# Minibinder mutants against UPF0311 protein IBL28_02855

The target was UPF0311 protein IBL28_02855, from Bacteroidota.

Target sequence: MKTRRITSLIAIAIVLLTANTANAQKLESEFLFKLNLTLDPSIDIGKVPIGERIIHPITGGTFEGPKLKGKVRASGADWMVRLDSTTTKLDVRLLLETEDGQLIYNTYSGILYNNPNGTTYWRTTPVFETSSKKYEWLNYLITVGVGNFSNGVSYDVFAIK

Starting minibinder sequence: SFEELAAHGASYFYKAANAIRRGLDPSDLPPDERRAMIDYFRAYLEEHPGRKNAQRFLAFLER

Here is the predicted structure of the unmutated complex.
Amino acid sequence: MKTRRITSLIAIAIVLLTANTANAQKLESEFLFKLNLTLDPSIDIGKVPIGERIIHPITGGTFEGPKLKGKVRASGADWMVRLDSTTTKLDVRLLLETEDGQLIYNTYSGILYNNPNGTTYWRTTPVFETSSKKYEWLNYLITVGVGNFSNGVSYDVFAIK
Amino acid sequence: SFEELAAHGASYFYKAANAIRRGLDPSDLPPDERRAMIDYFRAYLEEHPGRKNAQRFLAFLER
């Protein structure tokens, strides 16, 4: 009787312990849009105290995802700095225009790190600002961009849930 | 050397990717820059064979 009740309490405790580990937070994400940029030739400032300054004017592009899509306006740039032979820091200001004519100010910082094996770590932290009622939910998102060269300078942007 | 290759990495990848997206002919690039980019991607592919973006960019530059 006591032994069987002790065994049942141990089994309940094991289940509760596993349930506690199941309650650990998980990072969830949702694909927001793919961003493709078109650039002008770089404007090379050269060596400055923090590294090598390189400016990439943005002349256009597209963004497309399940909740919004449109074009990049020719009014932004990447104020890039190369820190050393492996590490580049990004500093971008974009103006996005949705298909229905709403304006979204998009800014991001980022890092592009060249691994010795030829792969890259290329991550950004996009932030959005808009007065559009339709797209105002963008004002309250934390997002991460993953850079790639699939179509020019490109990013897959994910909302953190 | 690896250090020399890494120093060009992001810059030449950006330039090649953007030139293709703009629909440029490789002859629209400054000749000395085009040659430097070709030399870079050849050396890069010796170190990292099978990297598809670098293969695509070298093929574009060598047209």
């Amino acid at each position: 009787m006591k032994t069987r009740r002790i065994t049942s309490l141990i089994a309940i405790a094991i289940v509760l312990l596993t349930a506690n580990t199941a309650n650990a937070q998980k990072l969830e994400s949702e694909f927001l849009f793919k961003l493709n940029l078109t650039l002008d030739p770089s404007i090379d400032i050269g060596k400055v105290p923090i590294g090598e300054r390189i400016i990439h004017p943005i002349t256009g592009g597209t963004f497309e995802g399940p909740k919004l899509k449109g074009k990049v306006r020719a009014s932004g740039a990447d104020w890039m700095v190369r820190l050393d032979s492996t590490t580049t820091k990004l500093d971008v200001r974009l103006l996005l225009e949705t298909e229905d004519g709403q304006l979204i100010y998009n800014t991001y910082s980022g890092i592009l790190y060249n691994n010795p094996n030829g792969t890259t770590y290329w991550r950004t932290t996009p932030v959005f600002e808009t007065s559009s009622k339709k797209y105002e939910w963008l004002n309250y998102l934390i997002t991460v961009g993953v850079g790639n060269f699939s179509n020019g300078v490109s990013y897959d942007v994910f909302a953190i849930k | 050397s690896f250090e020399e290759l890494a120093a060009h990495g992001a810059s030449y990848f950006y330039k090649a990717a953007n030139a293709i997206r703009r629909g440029l002919d490789p002859s629209d690039l400054p000749p000395d820059e085009r040659r430097a980019m070709i030399d870079y991607f050849r050396a890069y592919l010796e170190e990292h064979p099978g990297r598809k973006n670098a293969q695509r960019f070298l093929a574009f530059l060598e047209r």

All structures and binding outcomes described here were computed, not measured.

## R21S

The binder mutation R21S weakened predicted binding relative to the starting design. R21, on helix 1, had lain against target N36, L37, T38 and G152, with hydrogen bonds to T38, N151 and the L37 backbone. Serine was probably too short to span that site, although the mutant could not be placed reliably on the target. The starting design remained the template, meaning the best design so far and the basis for the next mutant.

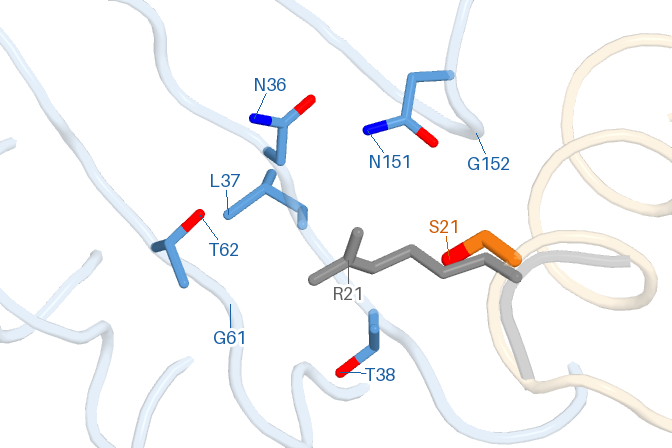
R21S near target N36, L37, T38 and N151, with the old side chain in gray, the new one in orange and target residues in blue. These views use one predicted model apiece and draw its polar contacts as dashes; the text counts only contacts that most of the models share.

## A17K/N18R

Predicted binding was much weaker for A17K/N18R. In the template's helix 1, A17 had rested on target F149 and G152, while N18 had touched target L39 and hydrogen-bonded to its backbone. Two long, positively charged side chains may have crowded this close approach. The mutant had no dependable bound model, and the effects of the two mutations could not be separated.

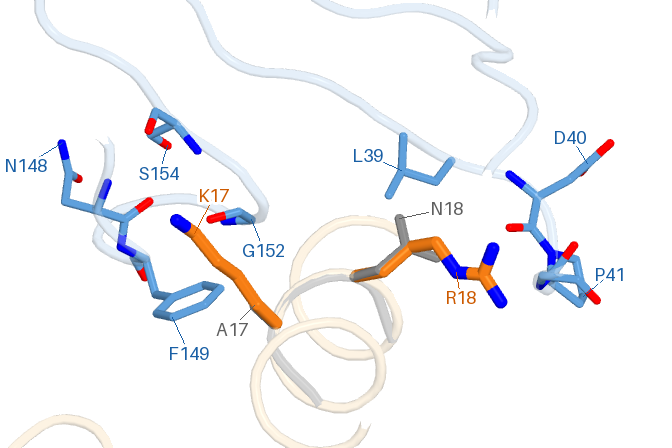
A17K/N18R laid onto the template's pose, near target L39, D40, F149 and G152.

## A17G/R51K

A17G/R51K also made predicted binding much weaker. Glycine removed the methyl group that binder A17 had set against target F149 and G152, and it may have loosened helix 1. In the binder's loop, lysine replaced an arginine that had touched target T119. Either mutation could have been responsible, and the mutant's placement was too uncertain to show new contacts.

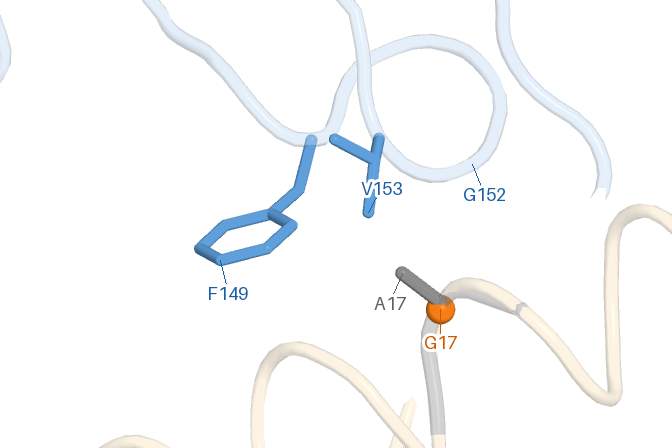
A17G laid onto the template's pose, beside target F149, G152 and V153.

## A10V

With A10V, predicted binding became much stronger. This helix 1 position contacted target L112 both before and after the mutation, so valine's additional methyl groups probably gave a snugger fit against the same hydrophobic surface. Elsewhere, binder R21 gained packing against target N151, and binder N53 met target F149. The A10V mutant became the template.

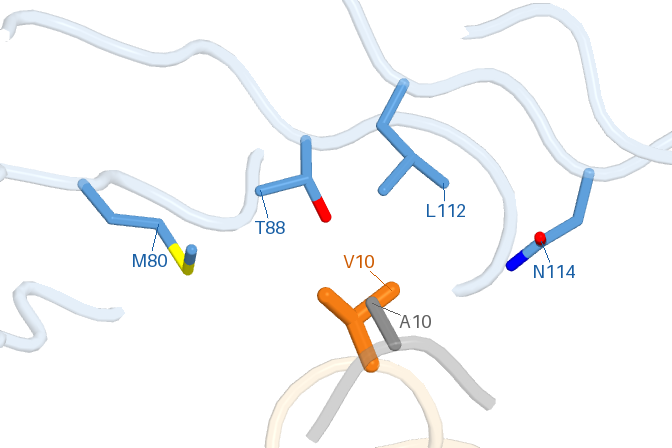
A10V among target M80, T88, L112 and N114.

## A7E

A7E left predicted binding essentially unchanged. Binder residue 7, on helix 1, hydrogen-bonded to target R82 through its backbone with either side chain. The glutamate formed no salt bridge with that arginine, which may explain why the added charge brought no benefit. The template kept A7.

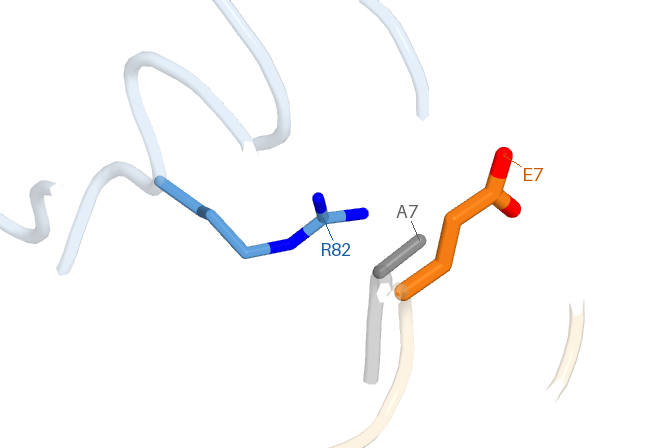
A7E beside target R82.

## R21T

Predicted binding was much weaker after R21T. The binder's arginine had reached target N36, N151 and G152 and hydrogen-bonded to T38, N151 and the L37 backbone. Threonine only leaned on T38, and a new contact between binder Y14 and target L39 did not compensate. A short hydroxyl side chain apparently could not replace a long one ending in several hydrogen-bond donors.

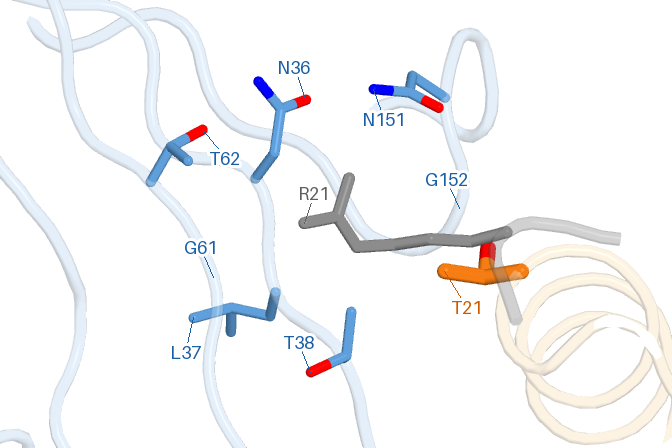
R21T with target N36, L37, T38, N151 and G152.

## A7S/R21S

The A7S/R21S mutant had much weaker predicted binding. Binder S7 kept its backbone hydrogen bond to target R82, but S21 lost the arginine's hydrogen bonds and only grazed target T38, N151 and G152. Binder Y14 again picked up target L39. R21S was the likelier cause, since it had already been unfavorable alone in the starting design.

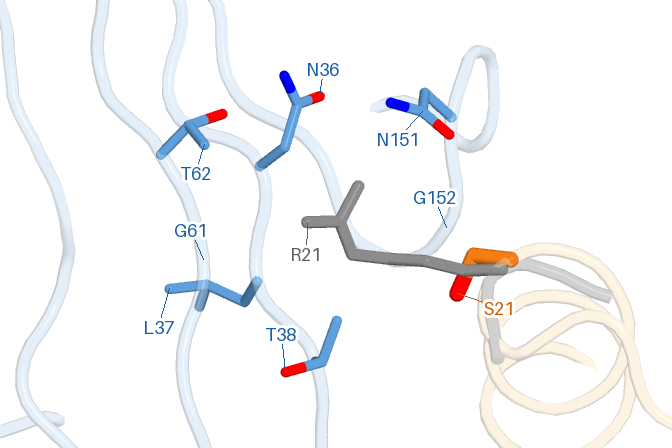
R21S near target L37, T38, N151 and G152.

## N18R

On its own, N18R gave much weaker predicted binding. The new arginine preserved the asparagine's packing on target L39 and the hydrogen bond to its backbone, and extended to target D40 and P41. Binder R22 also gained a salt bridge with D40 and a hydrogen bond to the L39 backbone. These contacts did not explain the loss, and the template retained N18.

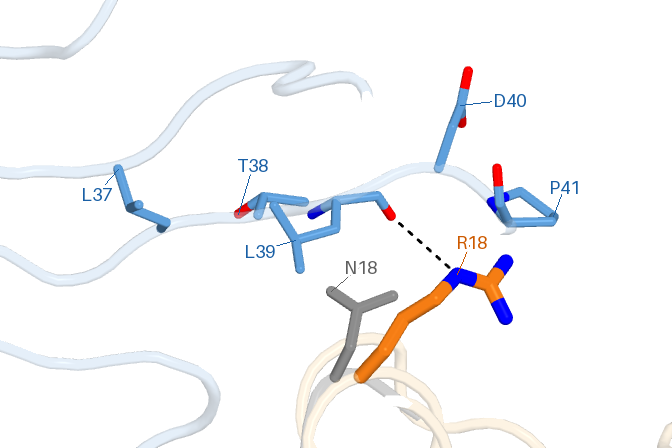
N18R alongside target L39, D40 and P41.

## A7W/R22N

A7W/R22N weakened predicted binding. Binder W7 kept the backbone hydrogen bond to target R82, spread over target E52, R82, D84 and S85, and hydrogen-bonded to E52. Farther along helix 1, R22 had rested on target T38, whereas N22 hardly reached T38 or L39. Binder N53 also lost target F149. Covering charged residues with a large ring may have been costly, as may shortening residue 22, but neither mutation was tested alone.

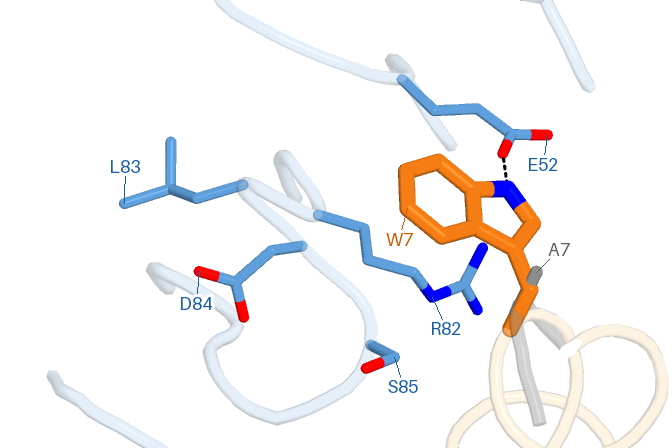
A7W against target E52, R82, D84 and S85.

## F57M

Much weaker predicted binding followed F57M, on binder helix 3. Both side chains contacted target F149, but flexible methionine may have been a poorer partner for that ring than another aromatic ring. Binder R21 also lost its hydrogen bond and packing with target N151. New packing of binder Y14 on target L39, and of binder Y44 on target G118, did not make up the difference.

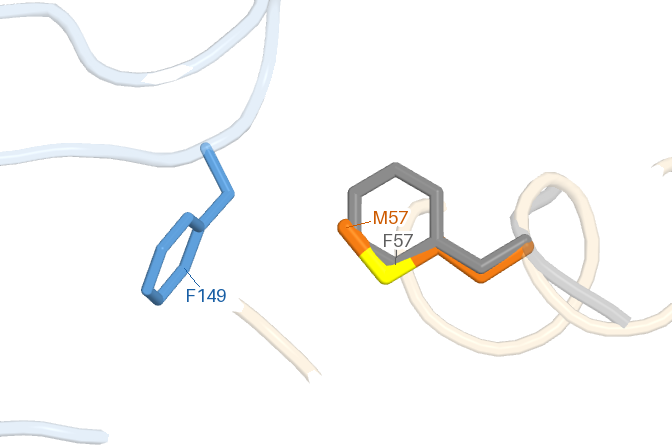
F57M next to target F149.

## S11E/Y44L

Predicted binding was stronger with S11E/Y44L. On binder helix 1, S11 had made no consistent contact, whereas E11 lay against target I54 and formed a salt bridge with target R82. On helix 2, Y44 had hydrogen-bonded to the backbone of target G118, while L44 had no lasting contact in this model. The new charge pair was a plausible source of the gain, though no mutant isolated it. Both mutations joined A10V in the template.

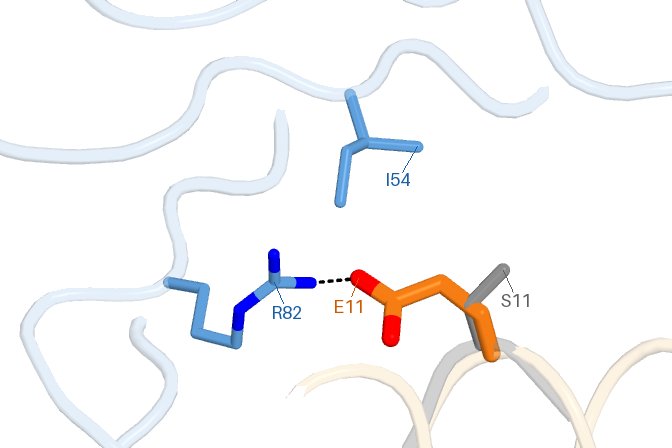
S11E with target I54 and R82.

## R21V/F57M

R21V/F57M showed weaker predicted binding than the new template. Binder V21 still touched target N151 and G152, but it no longer reached N36 or T38, and its nonpolar side chain could make none of the arginine's hydrogen bonds. Binder M57 stayed on target F149, while binder Y14 gained target L39 and V10 lost a contact with target M80. Both positions had been sensitive in single mutants, so both may have contributed.

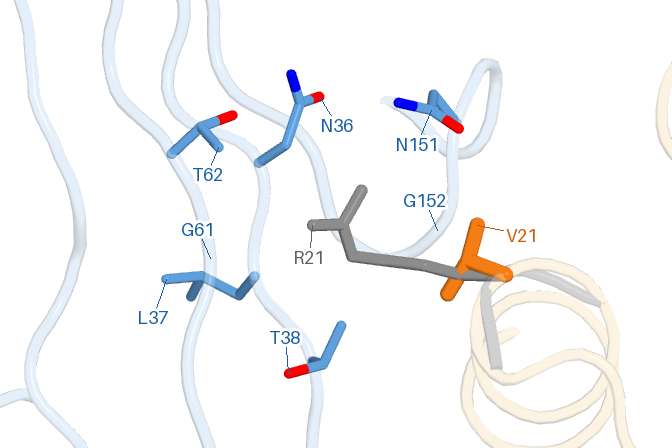
R21V near target N36, T38, N151 and G152.

## R51Y

R51Y made predicted binding weaker. In this template, the binder's loop residue R51 donated a hydrogen bond to the backbone of target G118. Tyrosine lost that bond and only brushed target G118 and T120. Its rigid ring was probably less able than a flexible arginine to bring a donor up to the target loop.

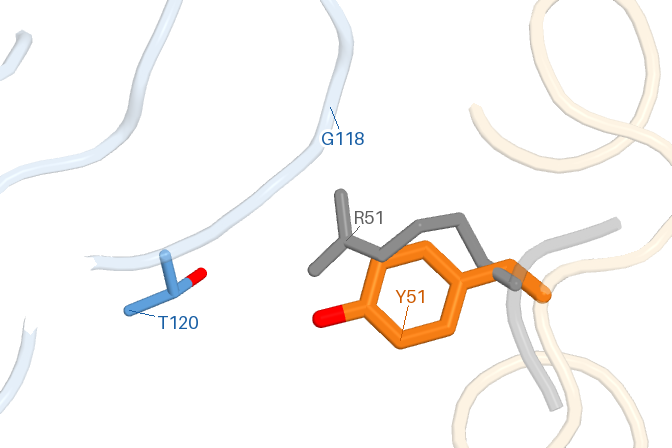
R51Y beside target G118 and T120.

## R21D

For R21D, predicted binding was much weaker. Of the arginine's interactions with target N36, L37, T38, N151 and G152, aspartate kept only a hydrogen bond to T38. A short carboxylate cannot donate to a backbone carbonyl, which likely made it a poor match here. Distant contacts shifted too: binder H48 and R51 lost their interactions with target G118, and binder V10 exchanged target M80 for N114.

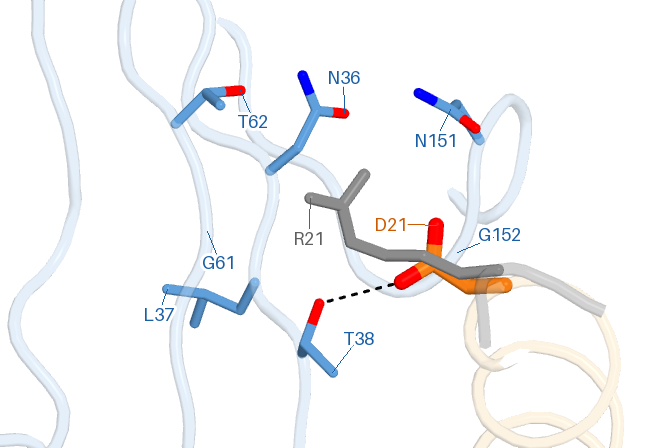
R21D with target N36, L37, T38 and N151.

## F13M

F13M strengthened predicted binding. On binder helix 1, phenylalanine had contacted target F149, and methionine reached both F149 and N114. Binder V10 also met N114, binder Y40 hydrogen-bonded to it, and binder A7 touched target S85. In exchange, V10 lost target M80, and binder H48 and R51 lost their packing and hydrogen bond, respectively, with target G118. The slimmer, more flexible side chain may have let the binder settle around N114. F13M was carried into the template.

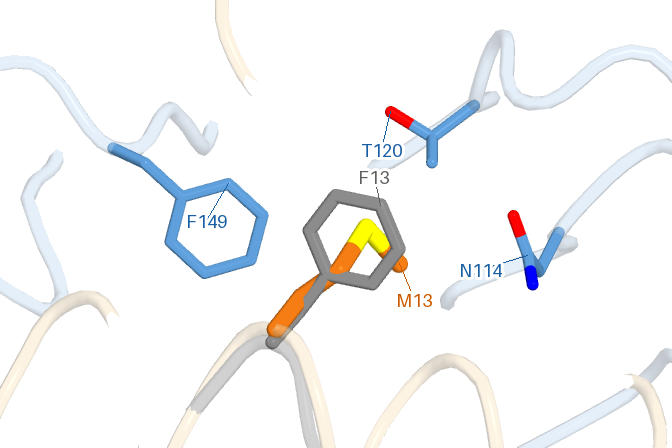
F13M among target N114, T120 and F149.

## R21G

Predicted binding weakened with R21G. Without a side chain, binder residue 21 made only glancing contact with target N151, and its hydrogen bonds to L37, T38 and N151 disappeared. Binder Y40 also lost its bond to target N114. Binder Y14 and R22 both gained interactions with target L39, but these apparently could not replace the arginine's network.

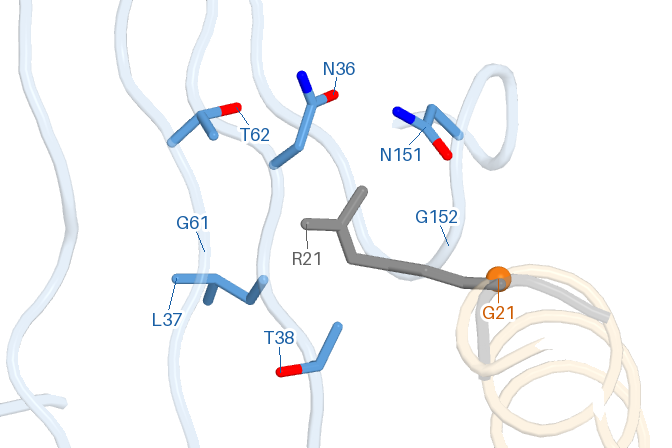
R21G near target L37, T38, N151 and G152.

## A7S

Predicted binding stayed about the same with A7S. Like alanine, the binder's serine touched target S85, and its backbone also hydrogen-bonded to target R82. Alanine had made that bond in earlier templates, so the hydroxyl seemed to add little of its own. The mutation was not kept.

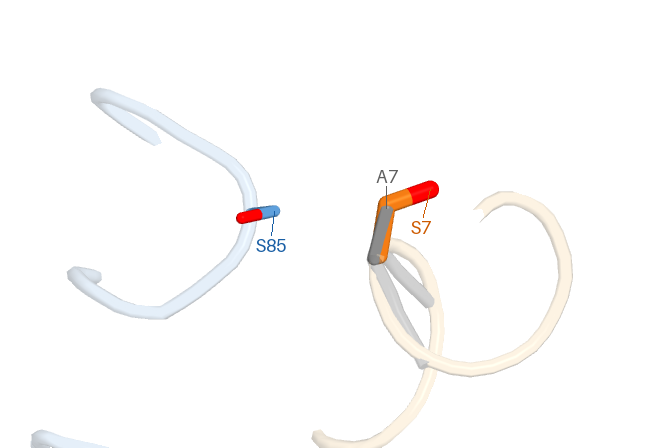
A7S beside target S85.

## E11W

E11W led to weaker predicted binding. The binder's tryptophan lay on target M80 and T88, giving up glutamate's contact with I54 and its salt bridge with R82. Among other shifts, binder M13 gained target G118, A7 left target S85, and R21 lost its hydrogen bond to the target L37 backbone. The missing charge pair and the displacement caused by a bulky ring probably outweighed the new packing.

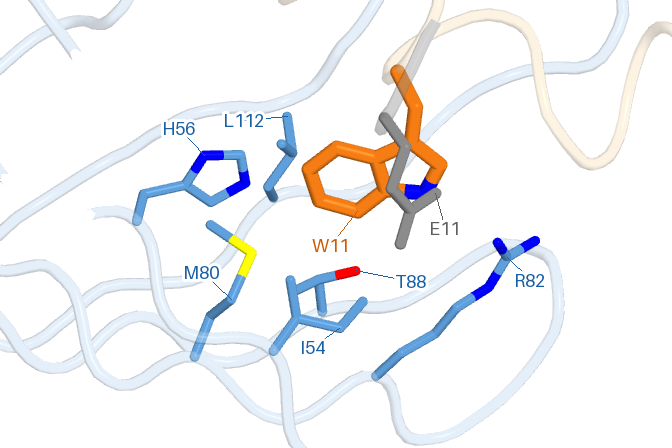
E11W with target I54, M80, R82 and T88.

## A10V/S11E/F13M/Y44L

The best design overall carried A10V/S11E/F13M/Y44L, and its predicted binding was much stronger than that of the starting design. Its interface was modelled with confidence, and in this complex binder L44 rested against target N117 and G118.

Final sequence: SFEELAAHGVEYMYKAANAIRRGLDPSDLPPDERRAMIDYFRALLEEHPGRKNAQRFLAFLER

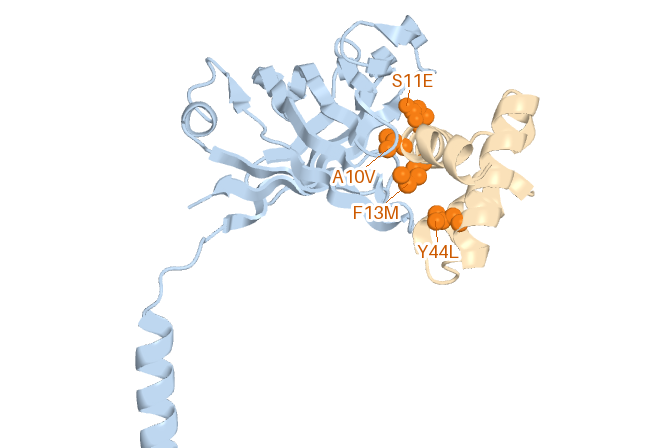
The whole final complex, with the target in pale blue, the binder in pale orange and the A10V/S11E/F13M/Y44L side chains as orange spheres.

## What the predictions favored

Binder helix 1 carried most of the interface. The predictions consistently favored arginine at position 21, where it hydrogen-bonded to target T38, N151 and the L37 backbone. They preferred valine to alanine at 10, against target L112, and methionine to phenylalanine at 13, against target N114 and F149. Glutamate at 11 paired with target R82 and outperformed tryptophan, although its gain over serine came together with Y44L. Asparagine suited position 18 better than arginine. Alanine at 17 appeared to fit the close approach to target F149 and G152, but it was changed only in double mutants. Binder Y14 contacted target H56, M80, L112, W122, F149 and V153, suggesting an aromatic anchor, though it was never varied.

Outside helix 1, the predictions favored phenylalanine at binder position 57, against target F149, and arginine at 51, beside the target's N117 and G118 loop. Binder position 7 was more tolerant, accepting serine or glutamate with no clear effect.

The changes to avoid, on these predictions, were shorter side chains at binder position 21, arginine at 18, tryptophan at 11, tyrosine at 51 and methionine at 57. The paired results also argued for caution with lysine or glycine at 17 and with A7W/R22N. A larger side chain that touched more of the target did not necessarily strengthen predicted binding.